Side-chain swaps in an antibody Fv designed against a LAMTOR5 homolog

The target is the ragulator complex protein LAMTOR5 homolog from Homosclerophorida.

Target sequence: MEKELERQLDETMSQSGVVGLVCADSKGLCLGARGNGTAYAAAHITTLANKGRELAPYGSDPVIILESPGCNVLIKQQGGITLAVNKIP

Starting Fv, with the heavy and light chains each numbered sequentially: VH: QVQLLQSGAELVRPGASVTLSCKASGYTFTSYVIHWVKQTPVRGLDWIGAFTALYGQPASNQKVKGRAILTADKSSSTAYMELRSLTSEDSAVYYCTRNDLRYGFDVWGTGTTVTVSS VL: DVLMTQTPLSLPVSLGGQASISCRSSQSPGIFADYNTLEWYLQKPGQSPKLLIYKVSNRFSGVPDRFSGSGSGTDFTLKISRVETEDLGVYYCFQDTISSRTFGGGTKLEIK

Modelled complex:
Amino acid sequence: MEKELERQLDETMSQSGVVGLVCADSKGLCLGARGNGTAYAAAHITTLANKGRELAPYGSDPVIILESPGCNVLIKQQGGITLAVNKIP
Amino acid sequence: QVQLLQSGAELVRPGASVTLSCKASGYTFTSYVIHWVKQTPVRGLDWIGAFTALYGQPASNQKVKGRAILTADKSSSTAYMELRSLTSEDSAVYYCTRNDLRYGFDVWGTGTTVTVSS
Amino acid sequence: DVLMTQTPLSLPVSLGGQASISCRSSQSPGIFADYNTLEWYLQKPGQSPKLLIYKVSNRFSGVPDRFSGSGSGTDFTLKISRVETEDLGVYYCFQDTISSRTFGGGTKLEIK
């Protein structure tokens, strides 16, 4: 179970243009981090995902996209797990 | 006027390395990411990688990982790609291009032809 | 890896006719399915590629309204009405997803 999560994080990191990731549980605790992703961000991405869900009144789980010239951050929550992926823009 | 000017044609031998340059002008260099794209007649366009001059962060596709070294010099507004351990498969036209967050690859360089011959 | 299948490889048309080019992604949307930028580029003979369409259906600055993009998910189409000689060249789709940045194989538009 933990080995499967680590394998999936490593596979995501191997994809073109991915430079970091952070995975958090429903309480905002870090389940894993890679590359330029930091465990410190786990609570923050969970808070962002929770607030994003509140803004989507029909209950869909939104994708939050933070676009900047140096890094794009894609954040989605599914099944109580929040994943943030840092992608080179 | 926004421009990307690429270095001239290269004729190299297998096993050697080549460094291609891409000089940007007409915009703030660190505000956009420079990407590199390979073109051959058979395969068409193929994304190679990118480098964020603002943060010094490279990324590349898996086919060239370890062989392609992407860098930039902010003071000269120039992006570089060094391609090592060349084979005939690396013979191609190489473009640099600018990624605009809103549009995509909105400005392309002039292209550099690399010919690897034994 | 994601494969972008572009059809046809060669597309002969009459001047003033209509052209339709298809681009199909091999990969279903994942958790980030909403992050799916698809673009179309034209490379005229002897020139660098140029952006035509961004985010599936939006024409880039200076692109005539006879170019239109459409599609969703894994299937995308570029249509060109009233084809002119300036439209000749090779068309490429490009998809930017979390998992890949991939060009289609290209479609050469040429006069019958």

All structures and binding outcomes here were predicted by computer, and none was measured in an experiment.

Step 1. The swap light I31→Y was made in CDR-L1 of the starting design, which had no reliable pose from which to read the isoleucine's contacts. Predicted binding improved, and the variant became the running best. Y31 lay against target K76, Q78 and L83, hydrogen-bonded to the backbone of K76, Q78 and I81, and also engaged K76 through its own backbone. Tyrosine probably suited these strands because it pairs a broad ring for packing with a hydroxyl that can reach main-chain atoms.

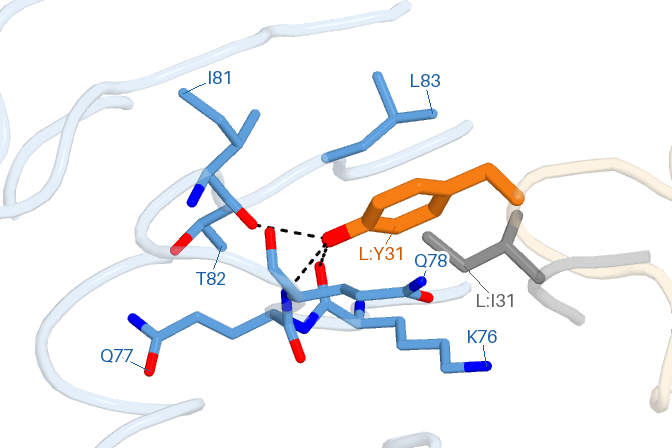
Light I31→Y near target K76, Q78, I81 and L83, with the old side chain gray, the new one orange and target residues blue. Only one of the repeated predictions is pictured each time, with dashes for its possible hydrogen bonds; the discussion ignores those that don't recur across predictions.

Step 2. Light Y35→H replaced a CDR-L1 tyrosine that rested on target I65 and L74. The variant came out behind in the prediction and was dropped. It could not be placed confidently on the target. The smaller, more polar histidine was presumably a poorer cover for these aliphatic side chains.

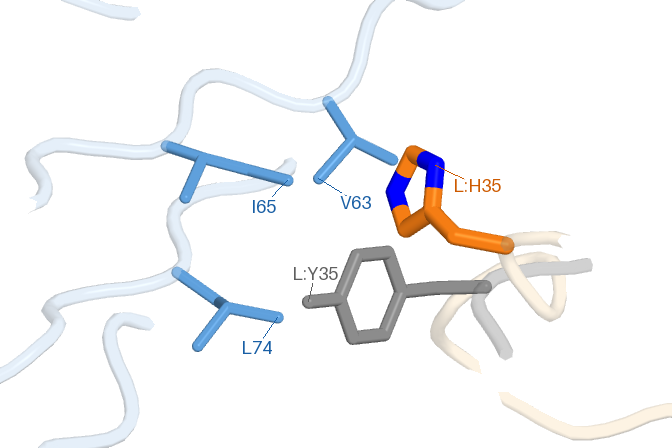
Light Y35→H with target V63, I65 and L74.

Step 3. In CDR-H2, heavy Y55→K changed a residue that packed against target G70. Predicted binding was reduced, so the tyrosine stayed. Again no dependable pose emerged. Glycine leaves its backbone exposed, and a flat ring may settle on such a surface more readily than a flexible, charged lysine.

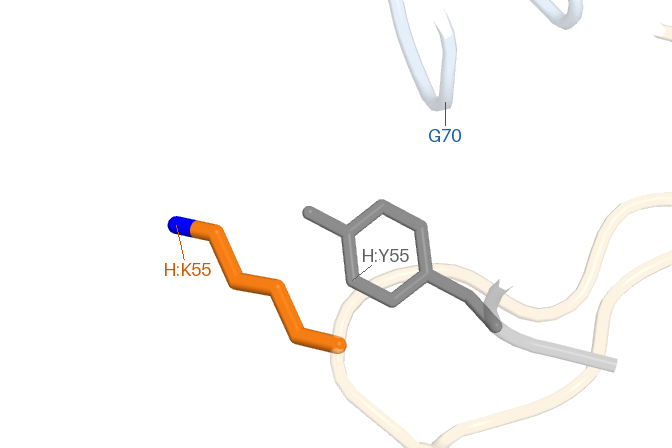
Heavy Y55→K beside target G70, with the variant laid onto the earlier design's pose.

Step 4. Heavy L101→N altered a CDR-H3 leucine in contact with target S68, P69 and P89. This design was superior by the score and became the running best. N101 packed against target E67 and P89 and hydrogen-bonded to N72 and the backbone of S68. At target I88, heavy Q57 gained contact while heavy A50 and light R101 lost it. Asparagine is close to leucine in size, so the gain likely came from offering an amide to polar groups that leucine could not satisfy.

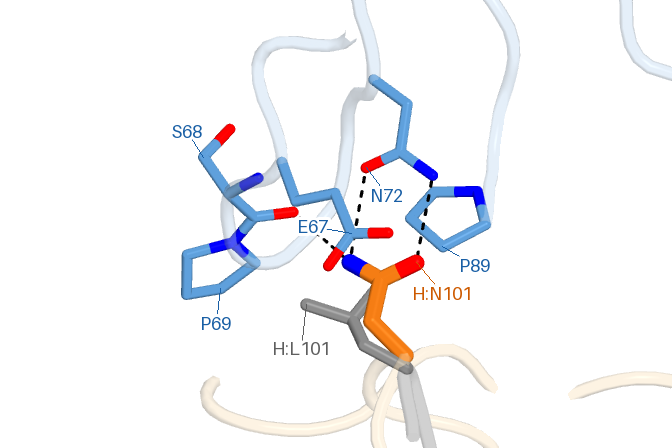
Heavy L101→N among target E67, S68, P69, N72 and P89.

Step 5. Light S99→R lengthened a CDR-L3 residue that touched target Q15. Predicted binding was essentially unchanged, and the swap was not kept. The arginine still touched Q15, while light I98 picked up target K87 and heavy T52 left I88. The new charge found no acidic partner, which may be why it added nothing.

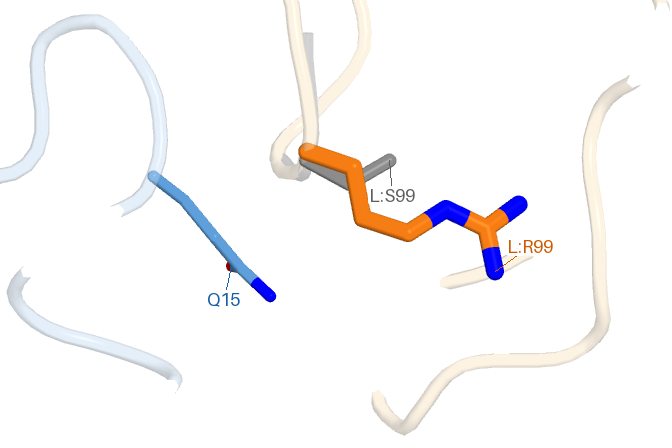
Light S99→R next to target Q15.

Step 6. The neighboring swap, light I98→L, exchanged a residue lying on target L74 for its isomer. The prediction put the two designs about level, and the running best stood. Leucine contacted target V18 and V85 instead, and light Y35 reached K87. One hydrophobic contact seems simply to have been traded for another of similar worth.

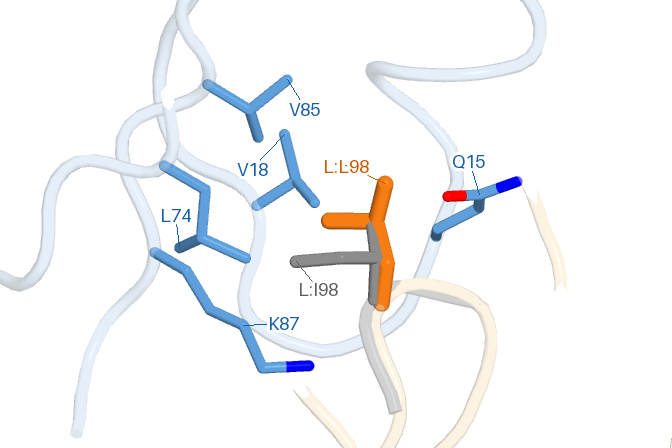
Light I98→L with target V18, L74 and V85.

Step 7. Heavy T52→S removed a methyl group from a CDR-H2 residue touching target G70 and I88. The variant came out ahead in the prediction and was carried forward. Serine kept both partners. Heavy A50 and light R101 regained target I88, while heavy Q57 and A59 lost it. The smaller side chain may have let I88 seat more comfortably between the chains.

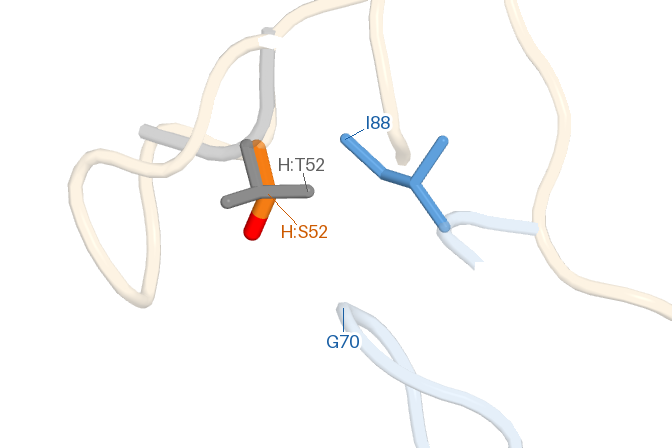
Heavy T52→S beside target G70 and I88.

Step 8. Heavy S31→D + N99→H changed a CDR-H1 serine that only grazed target P69 and a CDR-H3 asparagine that packed against target P89. Predicted binding improved, and both swaps entered the running best. D31 remained at the fringe of P69, H99 stayed on P89, and heavy A59 returned to target I88. A histidine ring could pack well against proline, but neither swap was tried alone, so the credit cannot be assigned.

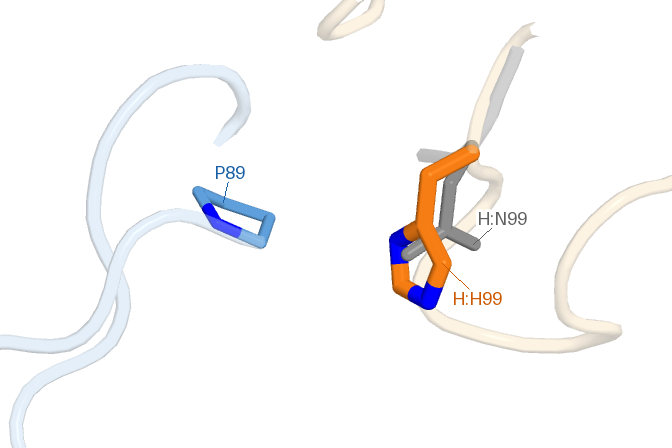
Heavy N99→H against target P89.

Step 9. Light D96→S replaced a CDR-L3 aspartate that formed a salt bridge with target K87. The result was inferior by the score, and the aspartate was retained. Serine scarcely reached K87, and light Y31 lost its hydrogen bonds to the backbone of target Q78 and I81. Light Y35 gained a hydrogen bond to target N72 and light I98 a contact with K87, evidently without making up the loss. The lysine probably needed its countercharge, especially with light R101 nearby.

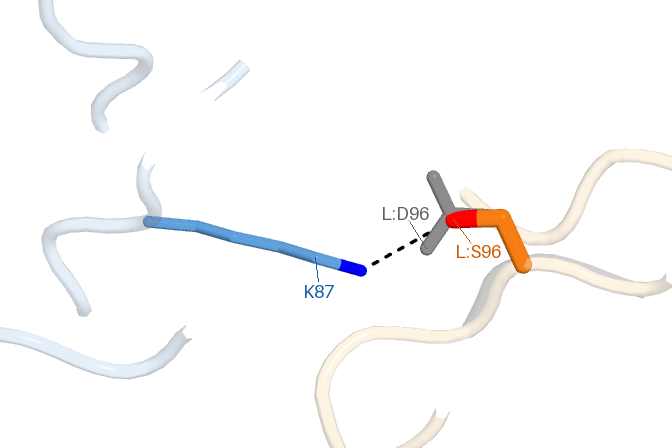
Light D96→S facing target K87.

Step 10. Heavy H99→Y put a larger ring in place of the histidine on target P89. It fell behind the running best in the prediction and was discarded. Tyrosine still packed against P89, and the only contact lost was between light S99 and target Q15. The site may have been too tight for it, but the contacts gave no clear explanation.

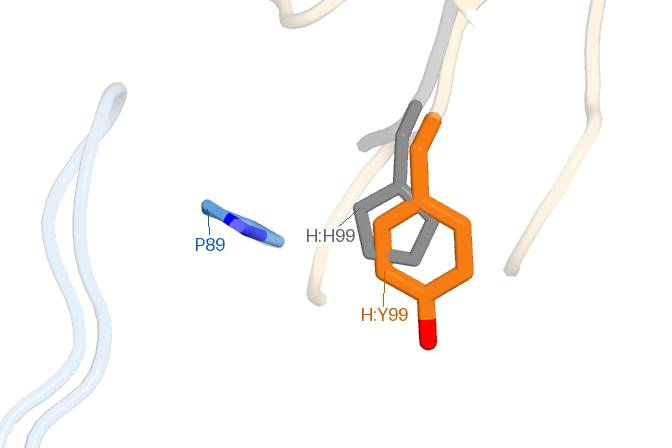
Heavy H99→Y against target P89.

Step 11. Light Y35→H + I98→P changed a tyrosine now lying on target L74 and K87 and an isoleucine that also touched L74. Predicted binding was reduced, and neither swap was kept. P98 still met L74, but H35 contacted target V63 instead of the tyrosine's partners. Light D34 left V63 for a salt bridge with target K76, and light R101 packed against K87. Histidine had already hurt on its own in step 2, making it a plausible cause, though the proline's share remained unknown.

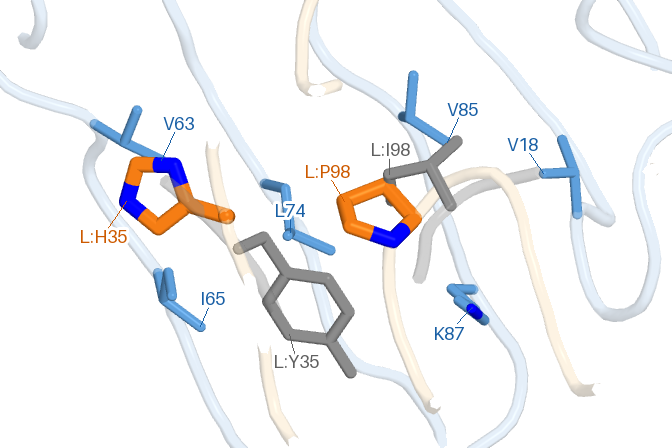
Light Y35→H + I98→P with target V63, I65, L74 and K87.

Step 12. Heavy S52→K placed a long, charged side chain where serine touched target I88. The design was far inferior by the score and was set aside. Lysine packed against target G70 and I88 and hydrogen-bonded to the backbone of P69, but heavy A59 lost I88 and light S99 lost Q15. With serine ahead of threonine and lysine far behind, the position appeared to have little room for bulk or for an unpaired charge.

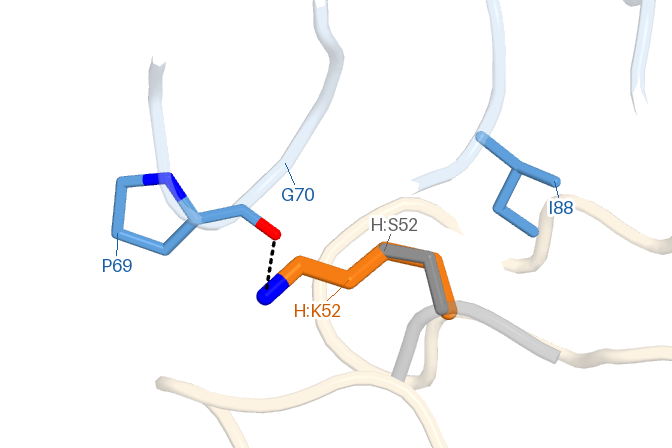
Heavy S52→K among target P69, G70 and I88.

Step 13. Heavy A59→R enlarged a CDR-H2 alanine that sat against target G17 and I88. Predicted binding declined, so alanine remained. Arginine kept those partners, added target V19 and hydrogen-bonded to the backbone of M13 and V18. However, heavy A50 and S52 both lost I88. The new bonds probably came at the cost of the close fit around that isoleucine.

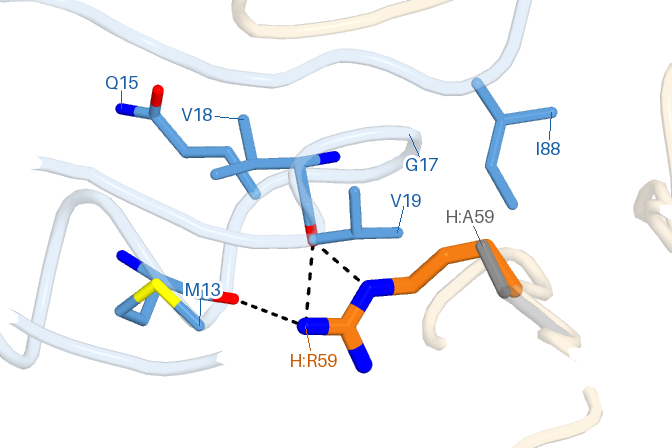
Heavy A59→R with target M13, G17, V18, V19 and I88.

Step 14. Light S100→Y changed a CDR-L3 serine that lay just within reach of target S16. The score showed no real difference, and the swap was not adopted. Tyrosine also only brushed S16, and light S99 slipped off target Q15. The position seemed too peripheral for a large ring to matter.

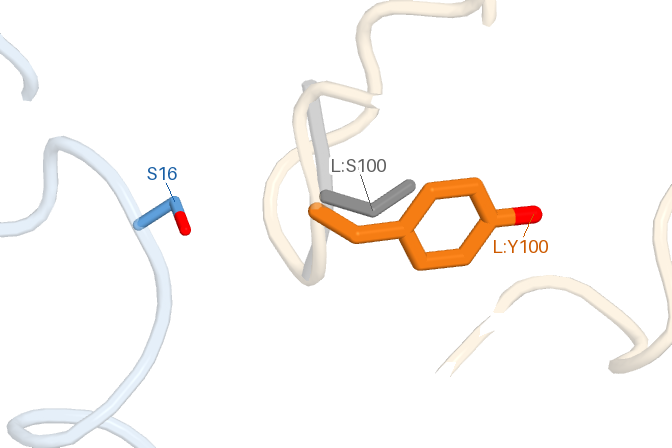
Light S100→Y near target S16.

Step 15. Light Y35→L substituted an aliphatic side chain for the ring on target L74 and K87. The variant came out behind in the prediction, and tyrosine was kept. Like histidine in step 11, leucine contacted target V63 instead, while light D34 left V63 to pair with K76. Heavy A59 also lost target I88. Hydrophobicity alone was apparently not enough, and the site probably needed the reach and breadth of tyrosine.

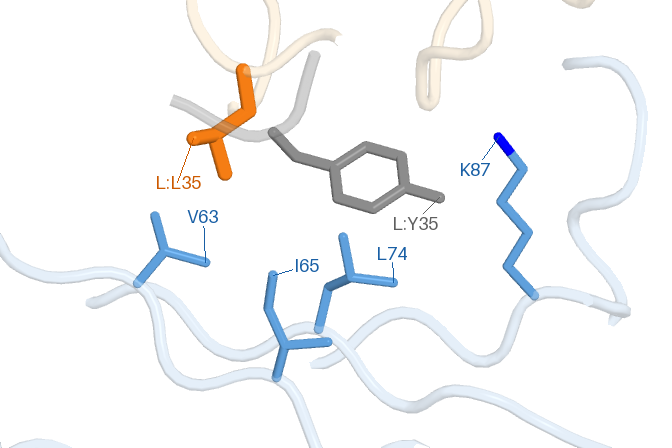
Light Y35→L with target V63, I65, L74 and K87.

Step 16. Heavy N101→R replaced the asparagine that touched target E67 and hydrogen-bonded to N72 and the S68 backbone. Predicted binding was reduced, leaving the running best as it was. Arginine formed a salt bridge with E67 but gave up those hydrogen bonds. Heavy A50, S52 and A59 all lost target I88, while heavy S52 gained G70, Y55 gained C71 and Q57 gained I88. The charge pair was likely worth less than the fit of the short amide.

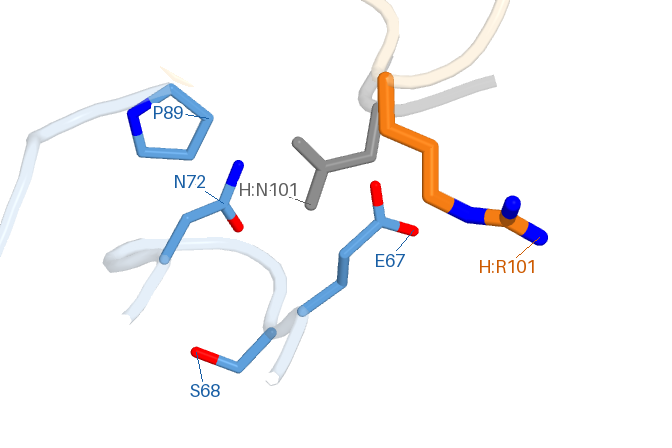
Heavy N101→R among target E67, S68, N72 and P89.

Step 17. Heavy Y55→F + light D34→G removed the hydroxyl from the ring on target G70 and the side chain from a CDR-L1 residue touching target V63. The pair was inferior by the score and was not carried forward. F55 kept G70 and added target C71, whereas G34 made almost no contact with V63. Lost packing, a more flexible CDR-L1 or the missing hydroxyl could each have been responsible, and the joint swap did not separate them.

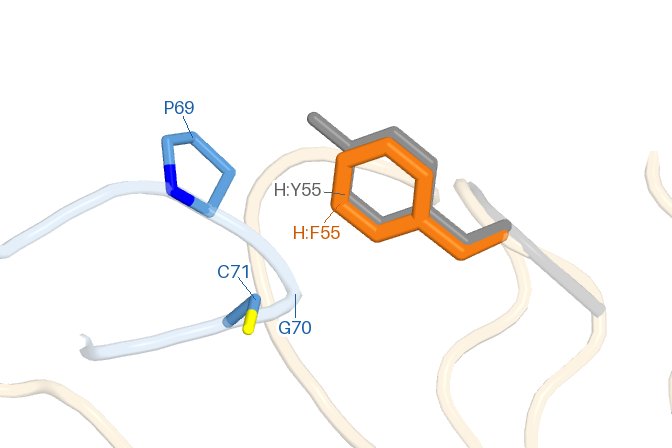
Heavy Y55→F beside target P69, G70 and C71.

The best design overall was the one from step 8, carrying light I31→Y and heavy S31→D + T52→S + N99→H + L101→N. It was far superior to the start by the score, although its predicted interface was only moderately confident.

Final Fv: VH: QVQLLQSGAELVRPGASVTLSCKASGYTFTDYVIHWVKQTPVRGLDWIGAFSALYGQPASNQKVKGRAILTADKSSSTAYMELRSLTSEDSAVYYCTRHDNRYGFDVWGTGTTVTVSS VL: DVLMTQTPLSLPVSLGGQASISCRSSQSPGYFADYNTLEWYLQKPGQSPKLLIYKVSNRFSGVPDRFSGSGSGTDFTLKISRVETEDLGVYYCFQDTISSRTFGGGTKLEIK

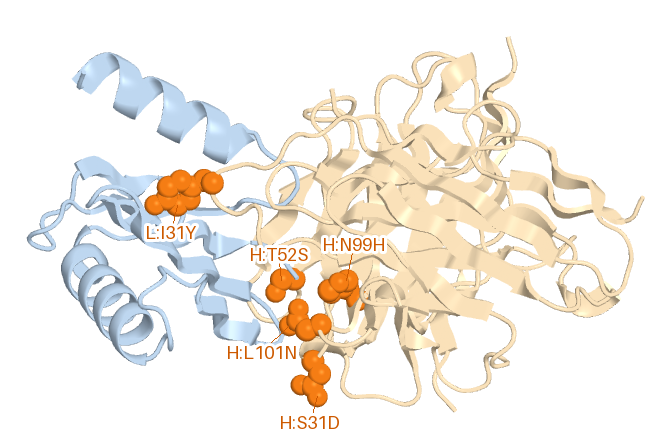
The whole final complex, with the target pale blue, the binder pale orange and side chains that differ from the start as orange spheres.

The predictions favored a binder that covered the target's strands with light-chain aromatics and fitted closely around its terminal residues, K87 to P89. On the strands, light Y31 supplied packing and hydrogen bonds around target K76, Q78 and I81. Light F32, never varied, spread across V63, L74, I75, K76, L83 and V85. Light Y35 on L74 and K87 was preferred to either histidine or leucine.

At the terminus, target K87 was best served by an acid at light 96. Target I88 favored small neighbors, serine at heavy 52 and alanine at heavy 59, alongside heavy V33 and A50. Against target P89, heavy 99 did better as histidine than as tyrosine. Nearby, target S68 and N72 suited a short amide at heavy 101, and tyrosine was the favored residue at heavy 55, over G70. The swaps tried singly at light 98, 99 and 100 made little difference.

The predictions argued against shrinking light Y35, removing the charge of light D96, or placing long basic side chains at heavy 52, 55, 59 or 101. Even where such side chains made a new hydrogen bond or salt bridge, they disturbed the packing around target I88 and predicted binding fell.